A helical minibinder against an AP complex sigma subunit

The binder covers a surface of mixed character on the AP complex subunit sigma from Mucorales. A helical region displays valine, leucine and phenylalanine side chains flanked by acidic groups, while a neighboring strand and loop are polar and rich in arginine. The binder has 66 residues and meets this surface mainly through two helices. All structures and binding effects described here come from computation, and none has been measured at the bench.

Target sequence: MIHFVLIVNRRCQTRFSRYYNDNEITKQKSGFELEIARKTVIRKPGQCLFFKHGKYTIVYRIYASLYFVVGCDEQENEFGILESIQAWVEAMDCYFEKVTELDLVFNLEKVHMIMDEIVLKGSLAETNQERVLAPIYALTDA

Starting binder, which serves as the first lead: SRSPAERLQEAKDTLENQAEIANDLKARGELSPRQQEIVIRIIMRYARAHGVDEAIRAALLRRLRQ

Computed backbone of the complex, before any changes:
Amino acid sequence: MIHFVLIVNRRCQTRFSRYYNDNEITKQKSGFELEIARKTVIRKPGQCLFFKHGKYTIVYRIYASLYFVVGCDEQENEFGILESIQAWVEAMDCYFEKVTELDLVFNLEKVHMIMDEIVLKGSLAETNQERVLAPIYALTDA
Amino acid sequence: SRSPAERLQEAKDTLENQAEIANDLKARGELSPRQQEIVIRIIMRYARAHGVDEAIRAALLRRLRQ
């Protein structure tokens, strides 16, 4: 199961967060997110894109100076989670052309709609870029 | 599908993140006064659309306009 997704910057600041399970994380989110961000941003190019943090497997990808991060349990396949992050990054890239922190603010609802198409209730819902973006484009064309 | 309480908490977390981004961009000189007002309107519209109560919305607006 996917338990959470994050976007963090190189200064370890959270720019997007979504939690898919009611758990103790919600009591101290900023400390939890900061620990994950610190562990993620210090990793070097070529290092493994997943690592353990407590009971979670952390899987991440760097895109446009932002870290796209997923926390999952041990029932998930890390390579499948990497594919989901790739789909997330590709959808963001297709819609925004090199997403920036400014885009996250000006296009708040579109960022969340893209994520909700890819992950539903902590399960992978869709990874096809055209299917992910179709609902977002339908709203903007209406 | 997420419960109403879960959706509300996610909206609150989103608003916290958005306020931090907006204020950081402002502090770095990357938002014009016009862009700041547009961003505030977007954030406040999101808060209303997701049923965030008036007290939280008022505090959020004050935070964004500092």

The first design carries I21R, and predicted binding is reduced. Ile21, on binder helix 1, rests against the target's Arg15, Glu101 and Val105. The variant cannot be placed reliably, perhaps because it brings a long, positive side chain next to Arg15.

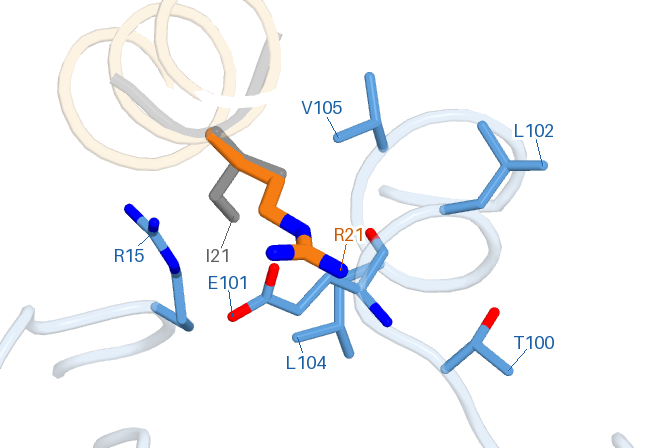
I21R overlaid on the lead's pose, with the old side chain gray, the new one orange, and target residues including Arg15, Glu101 and Val105 blue. Dashes in these pictures mark polar contacts in a single prediction; the text counts only contacts that most of the models share.

V39R, on helix 2, is disfavored by the calculation. The binder's valine sits against target Val105 and Phe106, and with arginine no convincing complex emerges. This nonpolar patch probably offers a charge nothing in return for lost water.

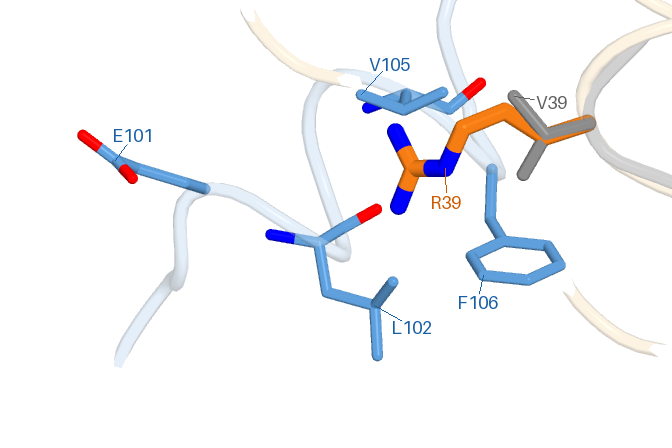
V39R overlaid on the lead's pose, near target Val105 and Phe106.

With T14Q, predicted binding falls. The binder's Thr14, on helix 1, touches target Leu108 and His112 and hydrogen-bonds to the histidine. Glutamine leaves the binding mode uncertain and may be too long for the space.

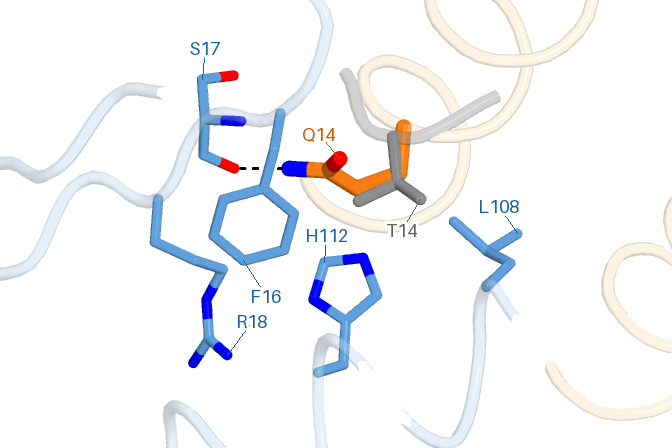
T14Q beside target Leu108 and His112.

The pair D24A and R28E is strongly disfavored. On helix 1, Asp24 forms salt bridges with target Arg11 and Arg15, and Arg28 with target Glu101, although each also lies near a like charge. The variant has no dependable pose. Losing those bridges is a plausible cause, but the two substitutions cannot be judged separately.

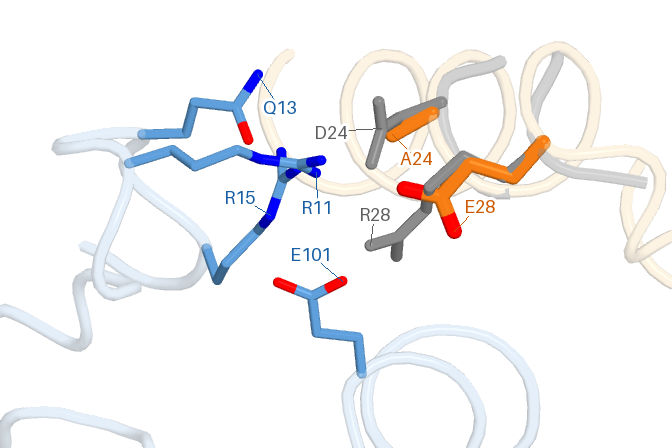
D24A and R28E overlaid on the lead's pose, with target Arg11, Arg15 and Glu101.

D24E reduces predicted binding. The charge that pairs with target Arg11 and Arg15 is preserved, yet the placement becomes uncertain, suggesting that aspartate's shorter reach matters too.

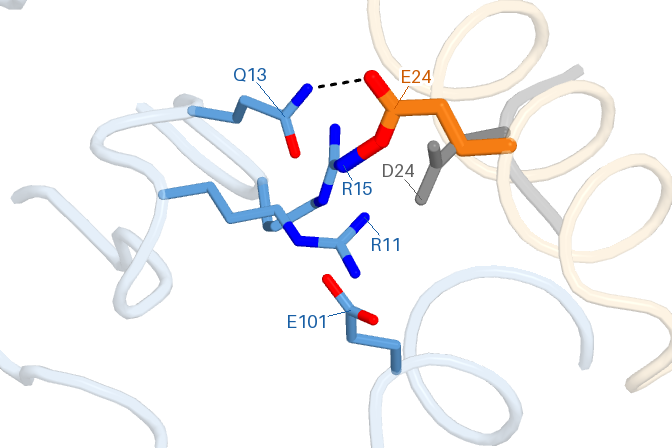
D24E among target Arg11, Gln13, Arg15 and Glu101.

Combining R2W and L25K lowers predicted binding sharply. The binder's Arg2 lies in a loop near the like charge of target Arg18, and Leu25 on helix 1 leans on target Leu102. Putting lysine against that leucine could be costly, but without a reliable complex or separate variants, either change may be responsible.

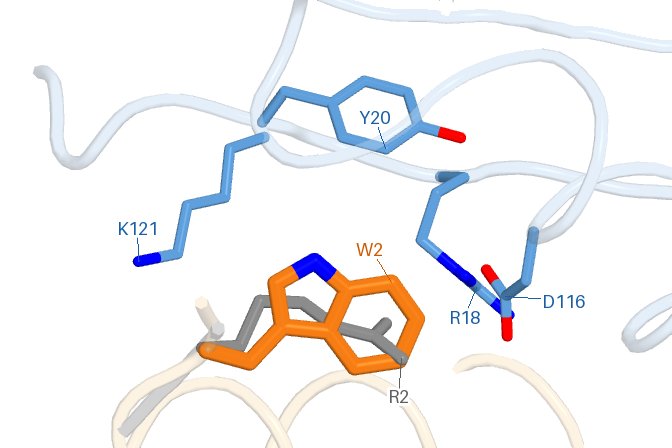
R2W overlaid on the lead's pose, near target Arg18, Asp116 and Lys121.

N17R improves predicted binding, and this design replaces the starting one as the current lead. Asn17 on helix 1 hydrogen-bonds to target Ser17. Arginine keeps that bond, lies against target Thr14 and reaches target Glu33 to form a salt bridge. These additions appear to outweigh the loss of the bridge between binder Asp24 and target Arg11.

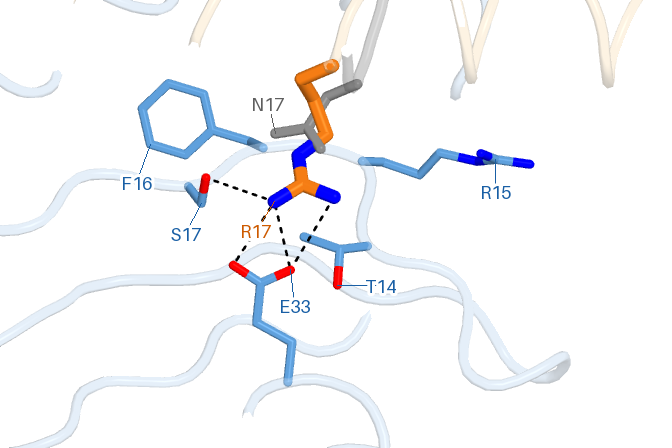
N17R with target Thr14, Ser17 and Glu33.

Adding K12R and A22F is strongly favored, and both join the current lead. Neither new helix 1 side chain holds a steady contact with the target; previously Lys12 had none and Ala22 only grazed target Val105. The binder even loses contacts, from Asp13 to target Lys29, from Gln18 to the Leu104 backbone and from Ile21 to Val105. The contacts do not explain this gain, and neither substitution can be credited alone.

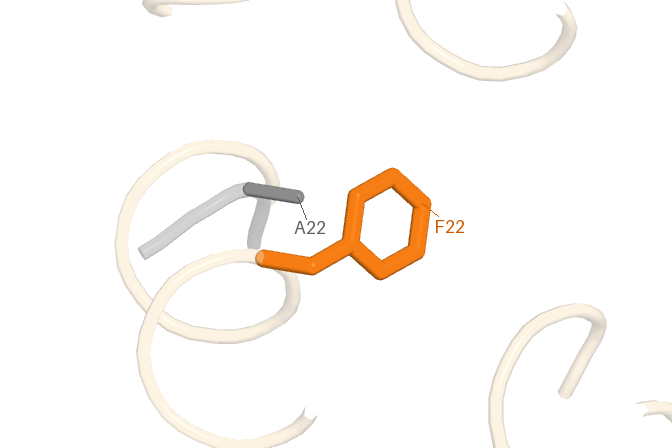
A22F, with no target residue near enough to draw.

V39Y is disfavored relative to the current lead. Tyrosine keeps valine's contact with target Val105 but gives up Phe106. Elsewhere binder Asp13 regains target Lys29 and binder Ile42 meets target Leu108, evidently without compensating. Together with V39R, this suggests that the site suits a compact nonpolar side chain.

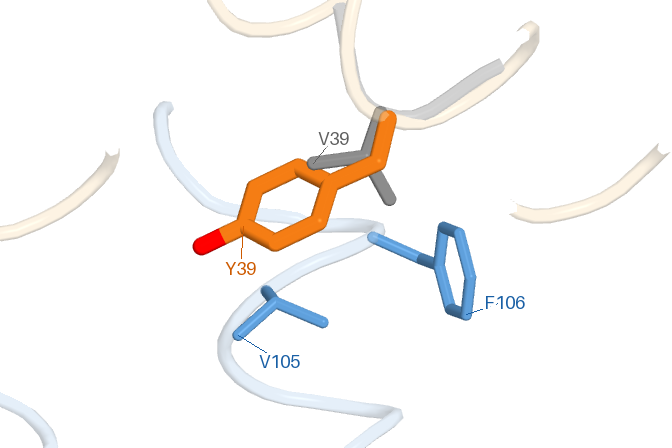
V39Y beside target Val105 and Phe106.

Predicted binding drops steeply with L31A. Leu31 extends from a binder loop onto target Phe106, and the alanine variant finds no trustworthy pose. A methyl group is probably too small to cover the ring.

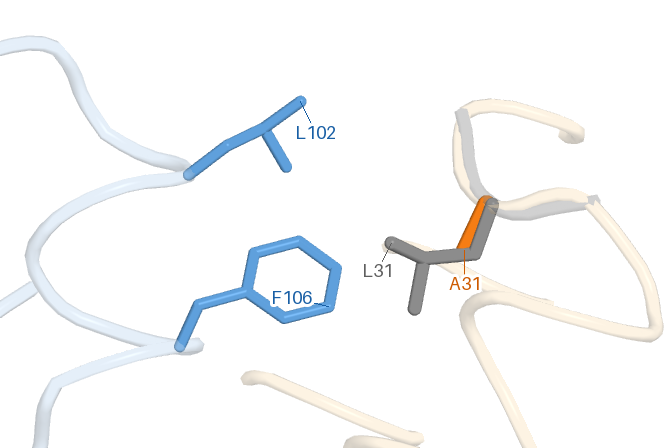
L31A overlaid on the lead's pose, with target Leu102 and Phe106.

The calculation disfavors R17Q with R28N. Gln17 hydrogen-bonds to the side chain and backbone of target Ser17 and touches Phe16, but loses arginine's contacts with target Thr14 and Glu33. Asn28 only skims target Arg11 and Gln13, removing a positive charge that lay near Arg11 and Arg15, while binder Leu25 gains contact with target Leu102. The lost Glu33 bridge may dominate, though the pair does not isolate it.

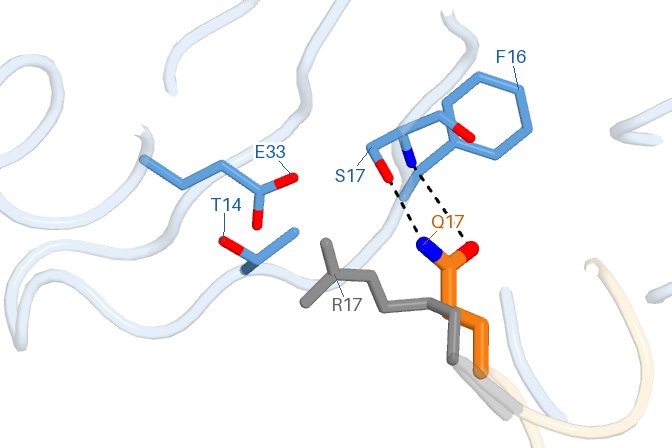
R17Q with target Thr14, Phe16, Ser17 and Glu33.

R17Y greatly reduces predicted binding. Tyrosine lies along target residues Thr14 to Ser17 and hydrogen-bonds to Ser17, Lys29 and Glu33, and binder Asp13 and Gln18 gain contacts as well. What it cannot supply is arginine's salt bridge to Glu33, so charge pairing seems to be worth more here than additional neutral contacts.

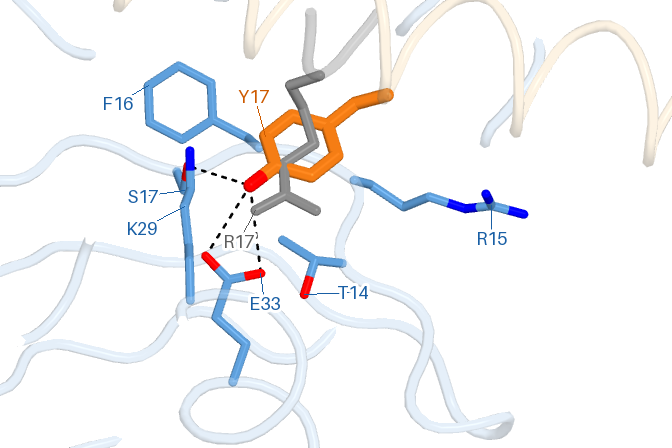
R17Y with target Thr14 to Ser17, Lys29 and Glu33.

I21W is heavily disfavored. In the current lead Ile21 lies against target Arg15, and with tryptophan the binder's position is unresolved. Like arginine before it, the indole may be too large for this site.

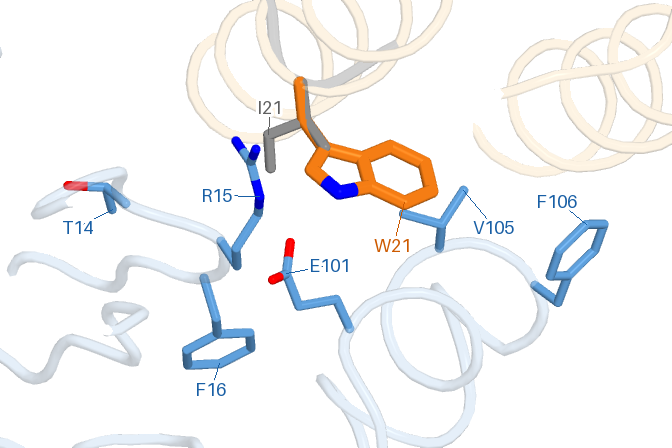
I21W overlaid on the lead's pose, near target Arg15, Glu101 and Val105.

L25V brings a large reduction in predicted binding. The binder's leucine only brushes target Arg15, Glu101, Leu102 and Val105, and valine still brushes the last two. Such light contacts hardly explain the result, although valine's lower helix propensity might contribute.

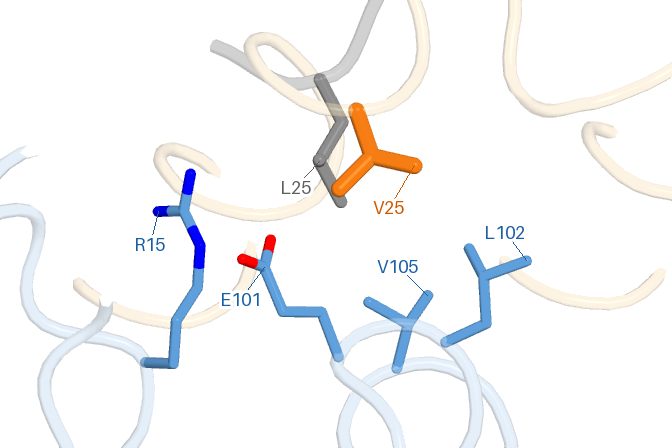
L25V with target Arg15, Glu101, Leu102 and Val105.

The design with I21H and Q35M is strongly disfavored. It alters both the helix 1 contact with target Arg15 and the helix 2 contact with target Phe106, and no reliable complex results. The share of each substitution is unknown.

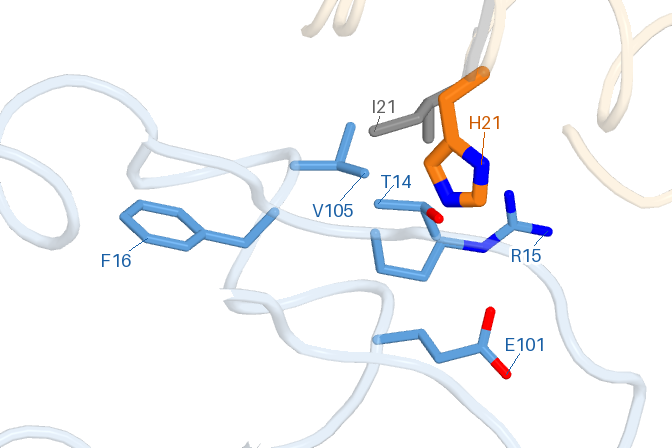
I21H overlaid on the lead's pose, near target Thr14, Arg15 and Val105.

Q35I alone cuts predicted binding markedly. The binder's Gln35 lies against target Phe106, whereas the isoleucine variant cannot be positioned with confidence. Greater hydrophobicity is apparently not enough, and glutamine's unbranched shape or polar tip may matter.

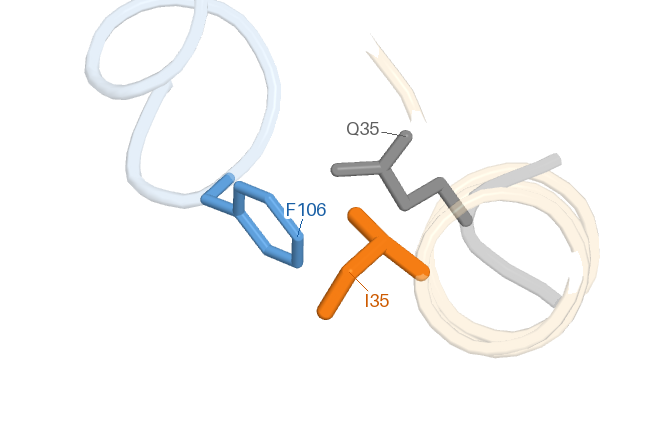
Q35I beside target Phe106.

T14V is favored by the calculation and is carried forward. Valine has nearly the shape of threonine and keeps its contact with target His112, to which the threonine no longer hydrogen-bonds in the preceding lead. Binder Ile21 gains contact with target Thr14, and binder His50 gains a hydrogen bond to target Glu109. Exchanging the hydroxyl for a methyl plausibly suits the site without adding glutamine's length.

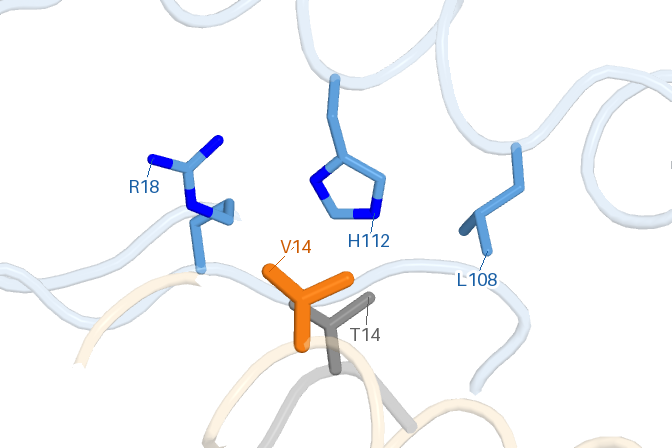
T14V with target Arg18, Leu108 and His112.

The best design overall carries K12R, T14V, N17R and A22F. Its predicted binding is much improved over the start, and its interface is modelled with confidence.

Final sequence: SRSPAERLQEARDVLERQAEIFNDLKARGELSPRQQEIVIRIIMRYARAHGVDEAIRAALLRRLRQ

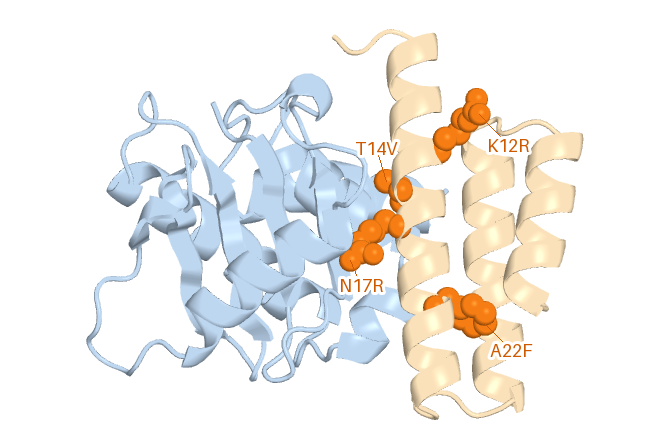
The final complex, with the target pale blue, the binder pale orange and the side chains from K12R, T14V, N17R and A22F as orange spheres.

The predictions favor a binder that covers the target's nonpolar patch closely. Binder Gln35, Ile38, Val39 and Ile42 gather around target Phe106, and the loop position 31 does much better with leucine than alanine. Binder Leu25 and Val39 meet target Val105, while Gln18 and Tyr46 cover target Leu108. Modestly sized aliphatic side chains are preferred at binder positions 14, 21 and 39.

Around that patch, the calculation favors well-placed charges: arginine at binder position 17 for target Glu33, and aspartate at 24 for target Arg15. In the final model, binder Arg2, Glu6, Glu10 and Glu30 add bridges to target Asp116, Lys121, Arg18 and Arg11, respectively. Binder Arg12 and Phe22 are favored as a pair, for reasons the interface does not reveal. The predictions argue against bulky or positively charged residues at 21 and 39, longer side chains at 14 and 24, beta-branched replacements at 25 and 35, and trading the salt bridge at 17 for neutral hydrogen bonds.